The target is an OsmC-like protein from Bacillota.

Target sequence: MNNIIKNKIVKTSISLEEYIPFKVLIDRKNEPVKYLSYSKDKTSLLEIAVGITSCFISRITLLLSKEYDINNDRLNIDGYEIGDLIINDELKSSCSYFKTHLYEDGIKIVILEEKVFKYIKMDRLYVGLSELNNIVEICLCQLTPDEVKHIKNELDHQ

Starting binder sequence: MSKYWPLYDEAENLEGYDPEGVKRIMGSIDYPEESLKNDSKEDLEVAIKILERLLKMAEEEGKIILTKREIRVIRKSIEKLKKILKEKEKQ

Backbone model:
Amino acid sequence: MNNIIKNKIVKTSISLEEYIPFKVLIDRKNEPVKYLSYSKDKTSLLEIAVGITSCFISRITLLLSKEYDINNDRLNIDGYEIGDLIINDELKSSCSYFKTHLYEDGIKIVILEEKVFKYIKMDRLYVGLSELNNIVEICLCQLTPDEVKHIKNELDHQ
Amino acid sequence: MSKYWPLYDEAENLEGYDPEGVKRIMGSIDYPEESLKNDSKEDLEVAIKILERLLKMAEEEGKIILTKREIRVIRKSIEKLKKILKEKEKQ
Repeated sequence: MNNIIKNKIVKTSISLEEYIPFKVLIDRKNEPVKYLSYSKDKTSLLEIAVGITSCFISRITLLLSKEYDINNDRLNIDGYEIGDLIINDELKSSCSYFKTHLYEDGIKIVILEEKVFKYIKMDRLYVGLSELNNIVEICLCQLTPDEVKHIKNELDHQ
Repeated sequence: MSKYWPLYDEAENLEGYDPEGVKRIMGSIDYPEESLKNDSKEDLEVAIKILERLLKMAEEEGKIILTKREIRVIRKSIEKLKKILKEKEKQ
């Protein structure tokens, strides 16, 4: 079961380089990582890097999502806790079921078809958790028009 | 020992046209300069070696196929890594 650390301010940055739709870099001490990987038939690839020692999320990378939808609305997250997340679940690859939703000012990656019980906010990154603290979705919010345009361009060049 | 050595093996195992494999390698190496400044000289050197290996496998050995875009982003990443490595050698 993943554990929540409440009231911790966690700094993140969003890296928008050519070729990769986005990376979220979380300010952590350097350490080796293991990956939660979500992929399907060379059409989708999402990686969540987790520190081997700390069990904190270090990075989240959307590498490939050939299918995505566009929502002509803003991505609003009502109700969140400022904090951090310790990953205690098994680190394994799985057949991906994630869906990518692009918004006017954000992007949402839905990993599980479950109800989100709470969101953990780390800067512009919101991690949606189930009642059992399983990761349900990853959201980047309050993206600028240029940031959204970059992500869309890279998604379209896949 | 560099954190990047497992990626060298991953690169060596690529065959033919494998954009998912190339994306995994590039996703693990190609970071903003601010982040790369935290890597050791050894890490930067191994990262460069991996990317140069991909180019050699495509351009000289015919073992893999890279698109023009992939070649361009790989070369651009190598230039970035070499720049940071050179800056570290001055410190």

All structures and binding effects described here are predicted by computation, not measured.

## Variant 1: position 72

The starting design is the first reference, and the substitution is R to L at position 72. In the binder's fifth helix, R72 forms a salt bridge with target E18. The prediction is a worse binder. L72 makes no lasting contact, and binder R69 and V73 also lose touch with E18, although binder E20 gains contact with target L64. A hydrophobic side chain probably suits this acidic neighbourhood poorly. The reference stands.

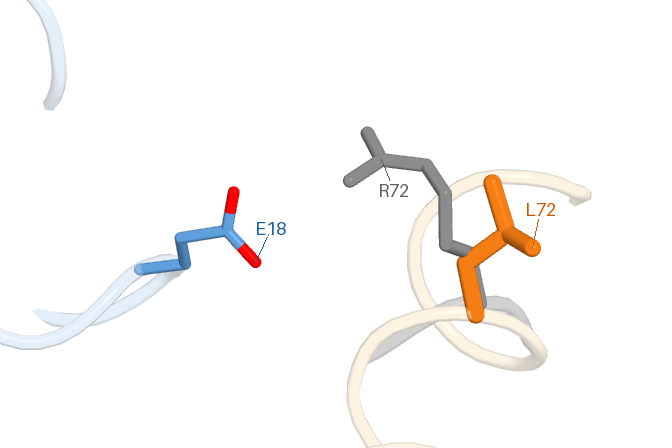
R to L at position 72, with the old side chain in gray, the new one in orange and target E18 in blue. Dashes in these pictures mark polar contacts in a single prediction; the discussion ignores those that don't recur across predictions.

## Variant 2: position 69

In the same helix, binder R69 forms salt bridges with target E18 and E154 and rests against H157. Once R to L at position 69 is introduced, the binder is predicted to become far weaker. The variant cannot be placed reliably on the target, probably because leucine offers the glutamates no positive charge. R69 stays.

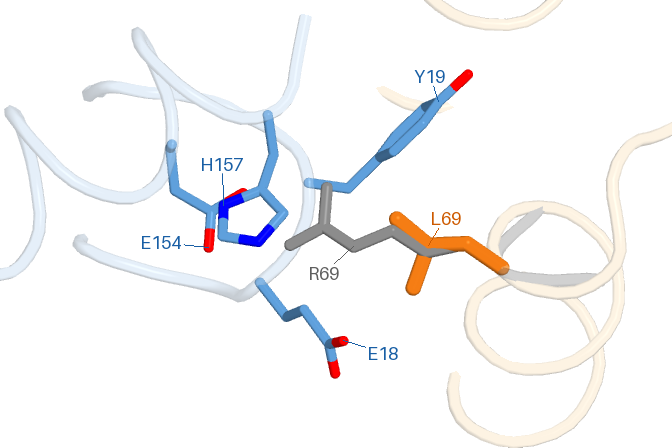
R to L at position 69, overlaid on the reference pose, with target E18, Y19, E154 and H157.

## Variant 3: position 20

The substitution is E to Q at position 20, in the binder's second helix, where the glutamate lies against target L45. This variant is expected to bind more strongly. Q20 keeps that contact and adds target K42, while binder R24 leaves L45. An uncharged side chain may settle more easily against leucine and the hydrocarbon stem of lysine. This variant becomes the reference.

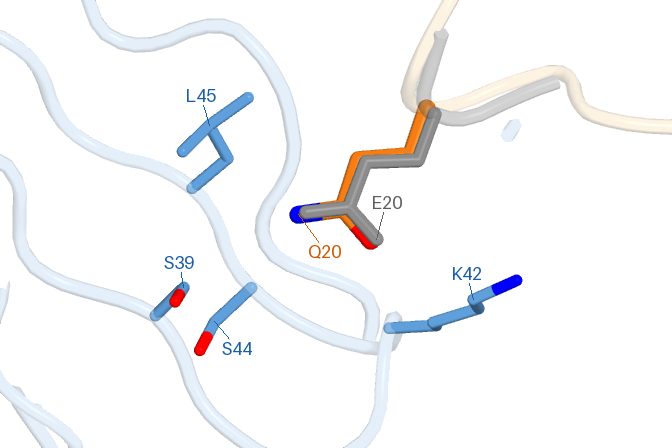
E to Q at position 20, with target S39, K42, S44 and L45.

## Variant 4: position 69

R to E at position 69 reverses the charge of the binder residue that pairs with target E18 and E154. The modelled result is a much worse binder. No dependable binding arrangement emerges, and repulsion between the new carboxylate and the target's glutamates is a likely cause. The reference keeps R69.

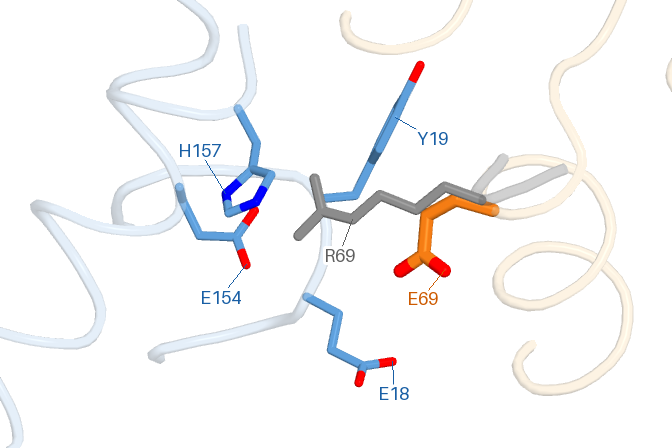
R to E at position 69, with target E18, Y19, E154 and H157.

## Variant 5: position 73

Binder V73, a turn further along the fifth helix, sits against target E18 and Y19. With V to E at position 73, predicted binding becomes far weaker. The model finds no convincing placement. The substitution probably trades a snug nonpolar contact for a negative charge beside E18, and it is discarded.

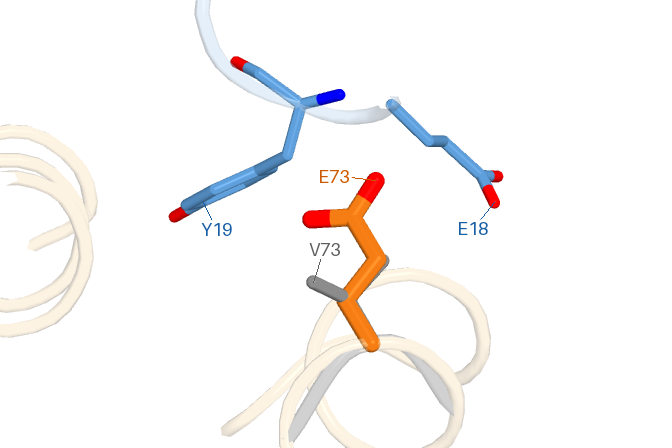
V to E at position 73, overlaid on the reference pose, with target E18 and Y19.

## Variant 6: position 38

The substitution is N to T at position 38, in the binder's third helix, where the asparagine only grazes target N30. This variant is predicted to bind about as strongly as the reference. T38 is just as marginal, which suggests that the position contributes little. N38 is retained.

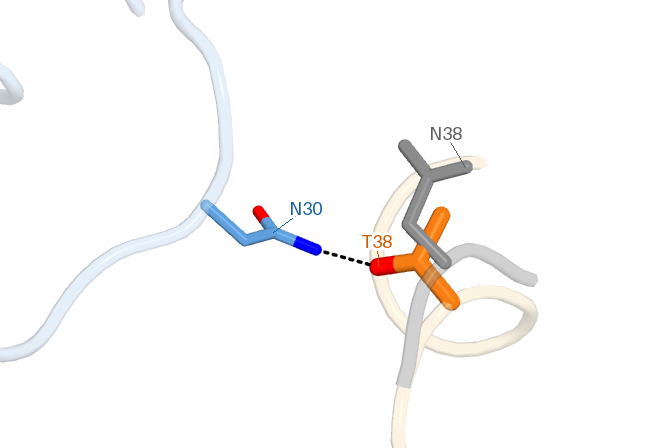
N to T at position 38, with target N30.

## Variant 7: position 32

P to L at position 32 replaces a binder loop residue that contacts target S15 and L25. The computed outcome is a worse binder. L32 keeps only L25, and binder Y31 loses both its L25 contact and its hydrogen bond to target R59. The backbone hydrogen bond to target K23 shifts from binder D30 to I29. Proline's rigid ring probably holds this loop in shape, and it stays.

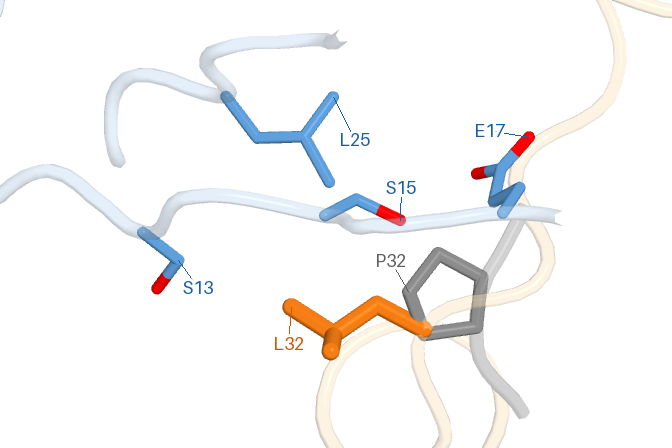
P to L at position 32, with target S13, S15, E17 and L25.

## Variant 8: position 72

Binder R72 pairs with target E18. Once R to N at position 72 is introduced, the binder is modelled as neither appreciably tighter nor weaker. N72 has no stable partner, and binder R24 loses its close packing with target E47. This salt bridge therefore seems dispensable, with a polar replacement tolerated better than leucine. The reference is unchanged.

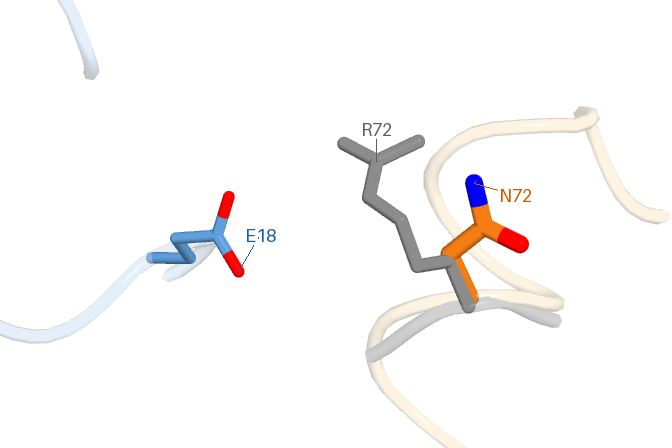
R to N at position 72, with target E18.

## Variant 9: positions 24, 31 and 69

This variant combines R to S at position 24, Y to W at position 31 and R to I at position 69. Binder R24 forms a salt bridge with target E47, Y31 contacts target L25 and hydrogen-bonds to R59, and R69 pairs with target E18 and E154. The variant is expected to bind far less strongly. Its position on the target is uncertain. Losing R69 could be enough, given the earlier variants, but the effects cannot be separated. None is kept.

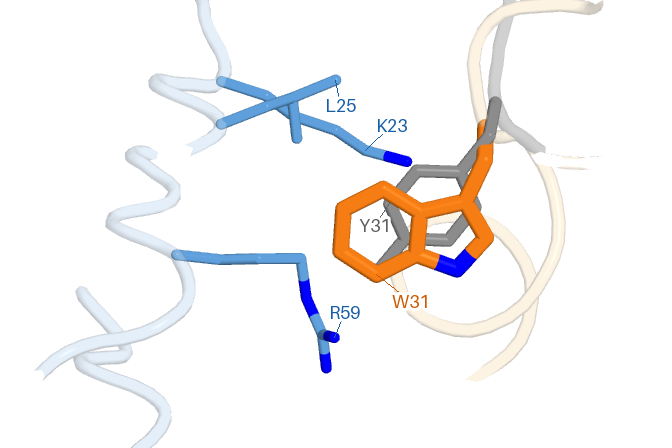
Y to W at position 31, overlaid on the reference pose, with target K23, L25 and R59.

## Variant 10: position 24

R to N at position 24 replaces the second-helix arginine that lies along target E47 and pairs with its charge. The prediction is a much worse binder. No well-defined complex results, probably because asparagine lacks both the reach and the charge to engage E47. R24 remains.

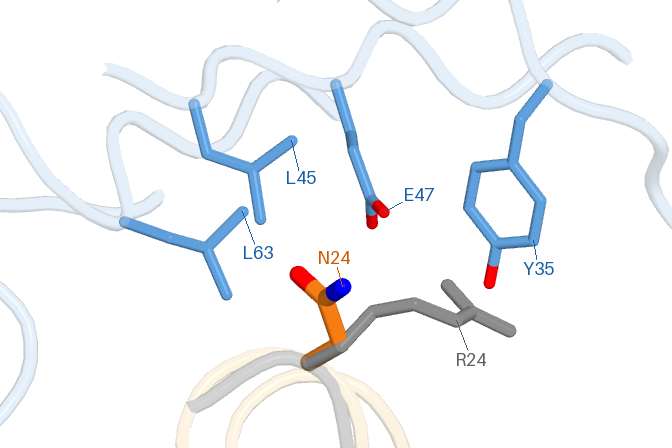
R to N at position 24, overlaid on the reference pose, with target Y35, L45, E47 and L63.

## Variant 11: position 70

Binder E70, in the fifth helix, touches target Y19 and hydrogen-bonds to it. With E to A at position 70, computed binding is about the same. A70 still touches Y19 without the hydrogen bond, and binder K23 loses its bond to the backbone of target L63. Simple contact with the tyrosine may be sufficient here. The reference keeps E70.

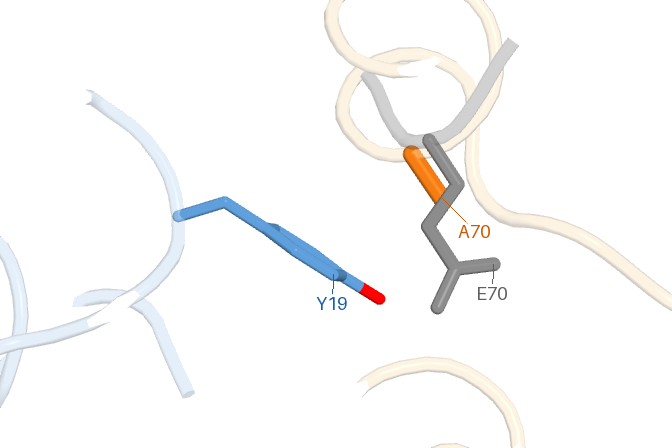
E to A at position 70, with target Y19.

## Variant 12: position 28

The substitution is S to E at position 28, in the binder's second helix, where the serine scarcely reaches target Y35. This variant is predicted to bind more strongly. E28 hydrogen-bonds to Y35 and forms a salt bridge with target R59. These gains apparently outweigh the nearby negative charge of target E47 and the loss of packing between binder Q20 and target L45, and between binder R24 and E47. This is the new reference.

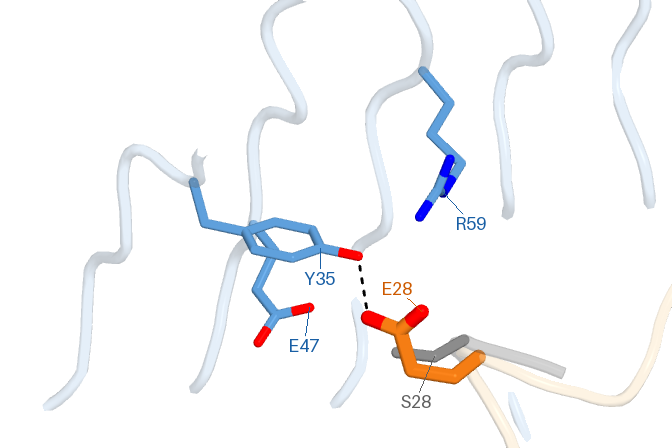
S to E at position 28, with target Y35, E47 and R59.

## Variant 13: positions 20, 24 and 28

Here Q to N at position 20 accompanies R to F at position 24 and E to N at position 28. Binder Q20 touches target K42, R24 pairs with E47, and E28 engages Y35 and R59. The modelled result is a far worse binder. N20 now meets target L64, F24 meets K42, and N28 only brushes L45 and E47, while binder V22 leaves target Y19. The lost salt bridges may explain this, though no single substitution can be blamed. The reference stands.

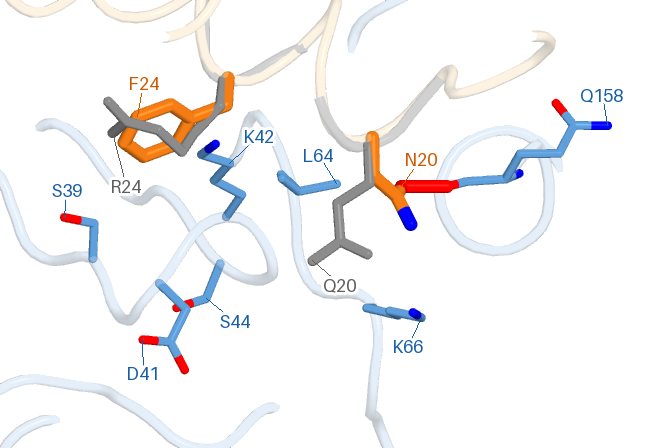
Q to N at position 20 and R to F at position 24, with the reference overlaid on the new pose, near target residues including K42, L64 and K66.

## Variant 14: position 20

Binder Q20 rests against target K42. Once Q to L at position 20 is introduced, predicted binding is essentially unchanged. L20 contacts target K42, L45 and L64, but binder E28 loses its salt bridge with target R59, so gain and loss may cancel. Q20 stays in the reference.

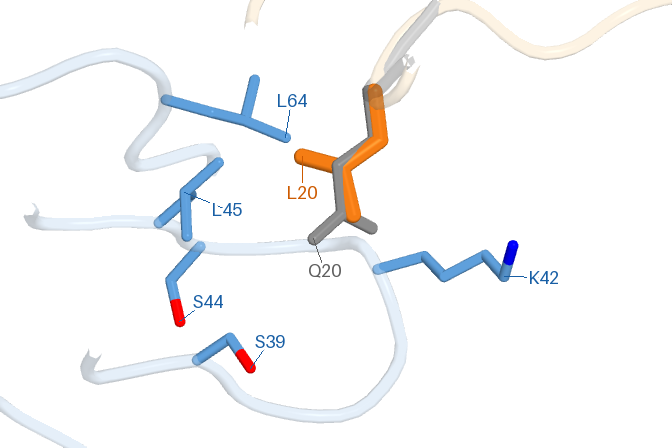
Q to L at position 20, with target S39, K42, S44, L45 and L64.

## Variant 15: position 35

The substitution is S to Q at position 35, in the binder's third helix, where the serine makes only glancing contact with target L25. This variant is expected to bind about as strongly. The longer Q35 lies against L25, but that contact seems to add little by itself. The reference is unchanged.

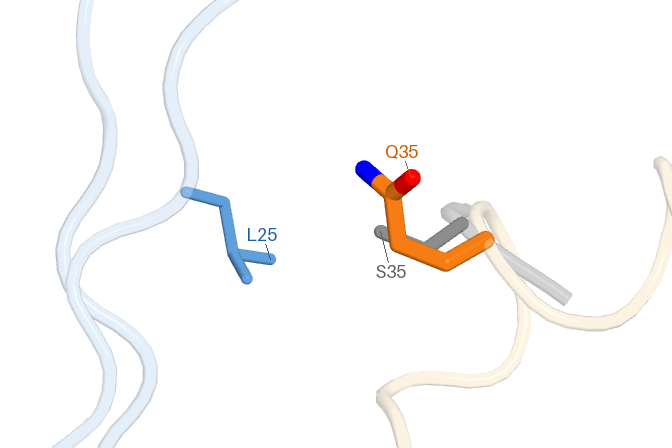
S to Q at position 35, with target L25.

## Variant 16: positions 23, 31 and 73

This variant carries K to Y at position 23, Y to E at position 31 and V to T at position 73. Binder K23 hydrogen-bonds to the backbones of target Y19 and L63 and lies among those residues, I20 and L64. Binder Y31 contacts target K23, L25 and R59, and binder V73 contacts target E18 and Y19. The computed outcome is a much worse binder. No trustworthy placement is found. Losing the lysine's hydrogen bonds or the packing at the other sites could each contribute, and all three substitutions are dropped.

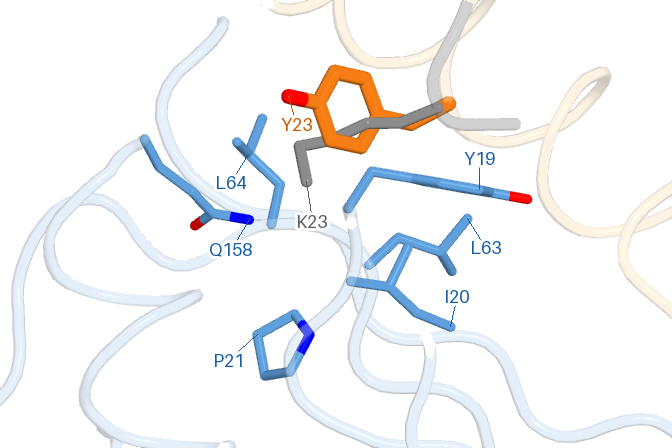
K to Y at position 23, with target residues including Y19, I20, L63 and L64.

## Variant 17: positions 19, 20 and 35

The substitutions are P to I at position 19, Q to L at position 20 and S to Q at position 35. Binder P19, in the second helix, hardly meets target Y19, while Q20 touches target K42 and S35 skims target L25. Together they make a binder that is predicted to be tighter. I19 contacts target L64, L20 contacts K42 and L45, and Q35 contacts L25. Binder P32 gains target E17, and binder K23 leaves L64.

The substitutions at 20 and 35 each look neutral alone, which points toward the hydrophobic contact of I19. However, I19 is not tested alone, and the benefit may need the combination. All three enter the reference.

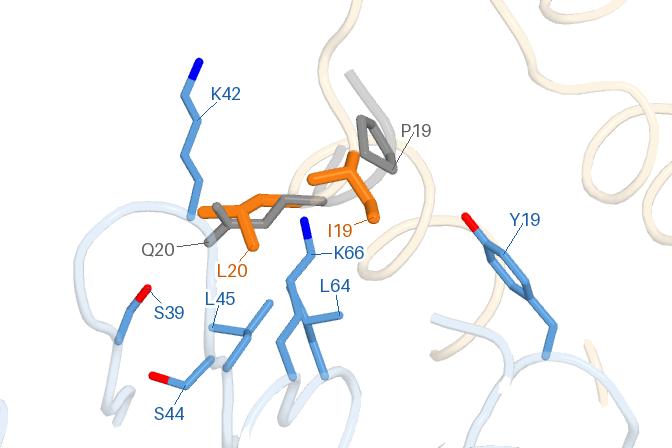
Q to L at position 20 and P to I at position 19, with target residues including Y19, K42, L45 and L64.

## Variant 18: position 27

The substitution is G to H at position 27, in the binder's second helix, where the glycine's backbone hydrogen-bonds to target K23. This variant is expected to bind far less strongly. H27 keeps that bond, adds one to target E47 and touches T61 and L63, while binder L20 and K23 gain target L64. However, binder Y31 loses target K23 and binder P32 loses target E17. The contacts alone do not explain so large a decline, though a bulky ring may crowd a close approach that glycine allows. G27 stays.

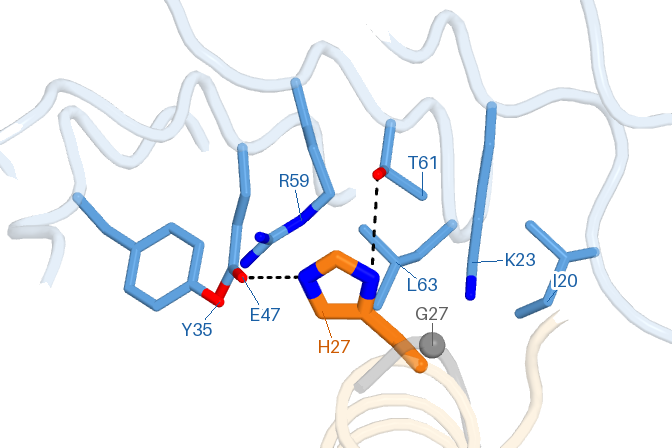
G to H at position 27, with target residues including K23, E47, T61 and L63.

## The final design

The best design is variant 17, which differs from the start by P to I at position 19, E to L at position 20, S to E at position 28 and S to Q at position 35. It is predicted to bind far better than the starting design, with a confidently modelled interface.

Final binder sequence: MSKYWPLYDEAENLEGYDILGVKRIMGEIDYPEEQLKNDSKEDLEVAIKILERLLKMAEEEGKIILTKREIRVIRKSIEKLKKILKEKEKQ

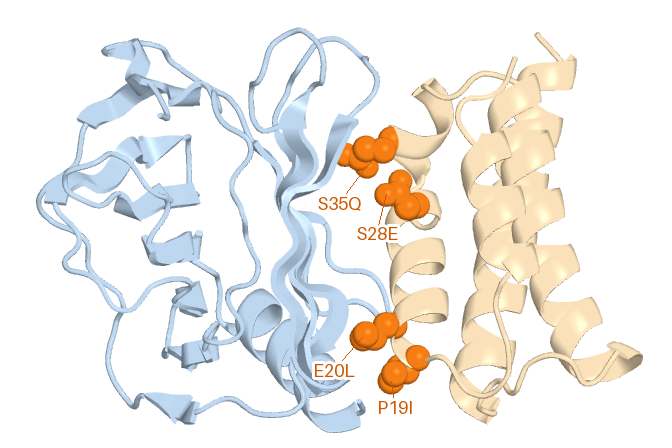
The final complex, with the target in pale blue, the binder in pale orange and the side chains that differ from the start as orange spheres.

## What the target wants

The predictions favor positive charge facing the target's glutamates, above all binder R69 for E18 and E154 and binder R24 for E47. They also favor a glutamate at binder position 28 to reach target Y35 and R59. Around target K42, L45 and L64, they favor an uncharged residue at position 20, with the best design combining L20, I19 and Q35, the last lying against target L25.

Fit appears to matter too. The modelled interface favors glycine at binder position 27, proline at 32 and a nonpolar valine at 73, against target E18 and Y19. Binder K23 and Y31 make extensive contacts and are sensible to keep, although neither is tested alone. Binder positions 38 and 70 tolerate the substitutions tried, and position 72 accepts a small polar residue.

The predictions argue against removing the charge at binder position 24 or 69, placing an acid at 69 or 73, putting leucine at 32 or 72, and adding bulk at 27, even when that bulk brings new contacts.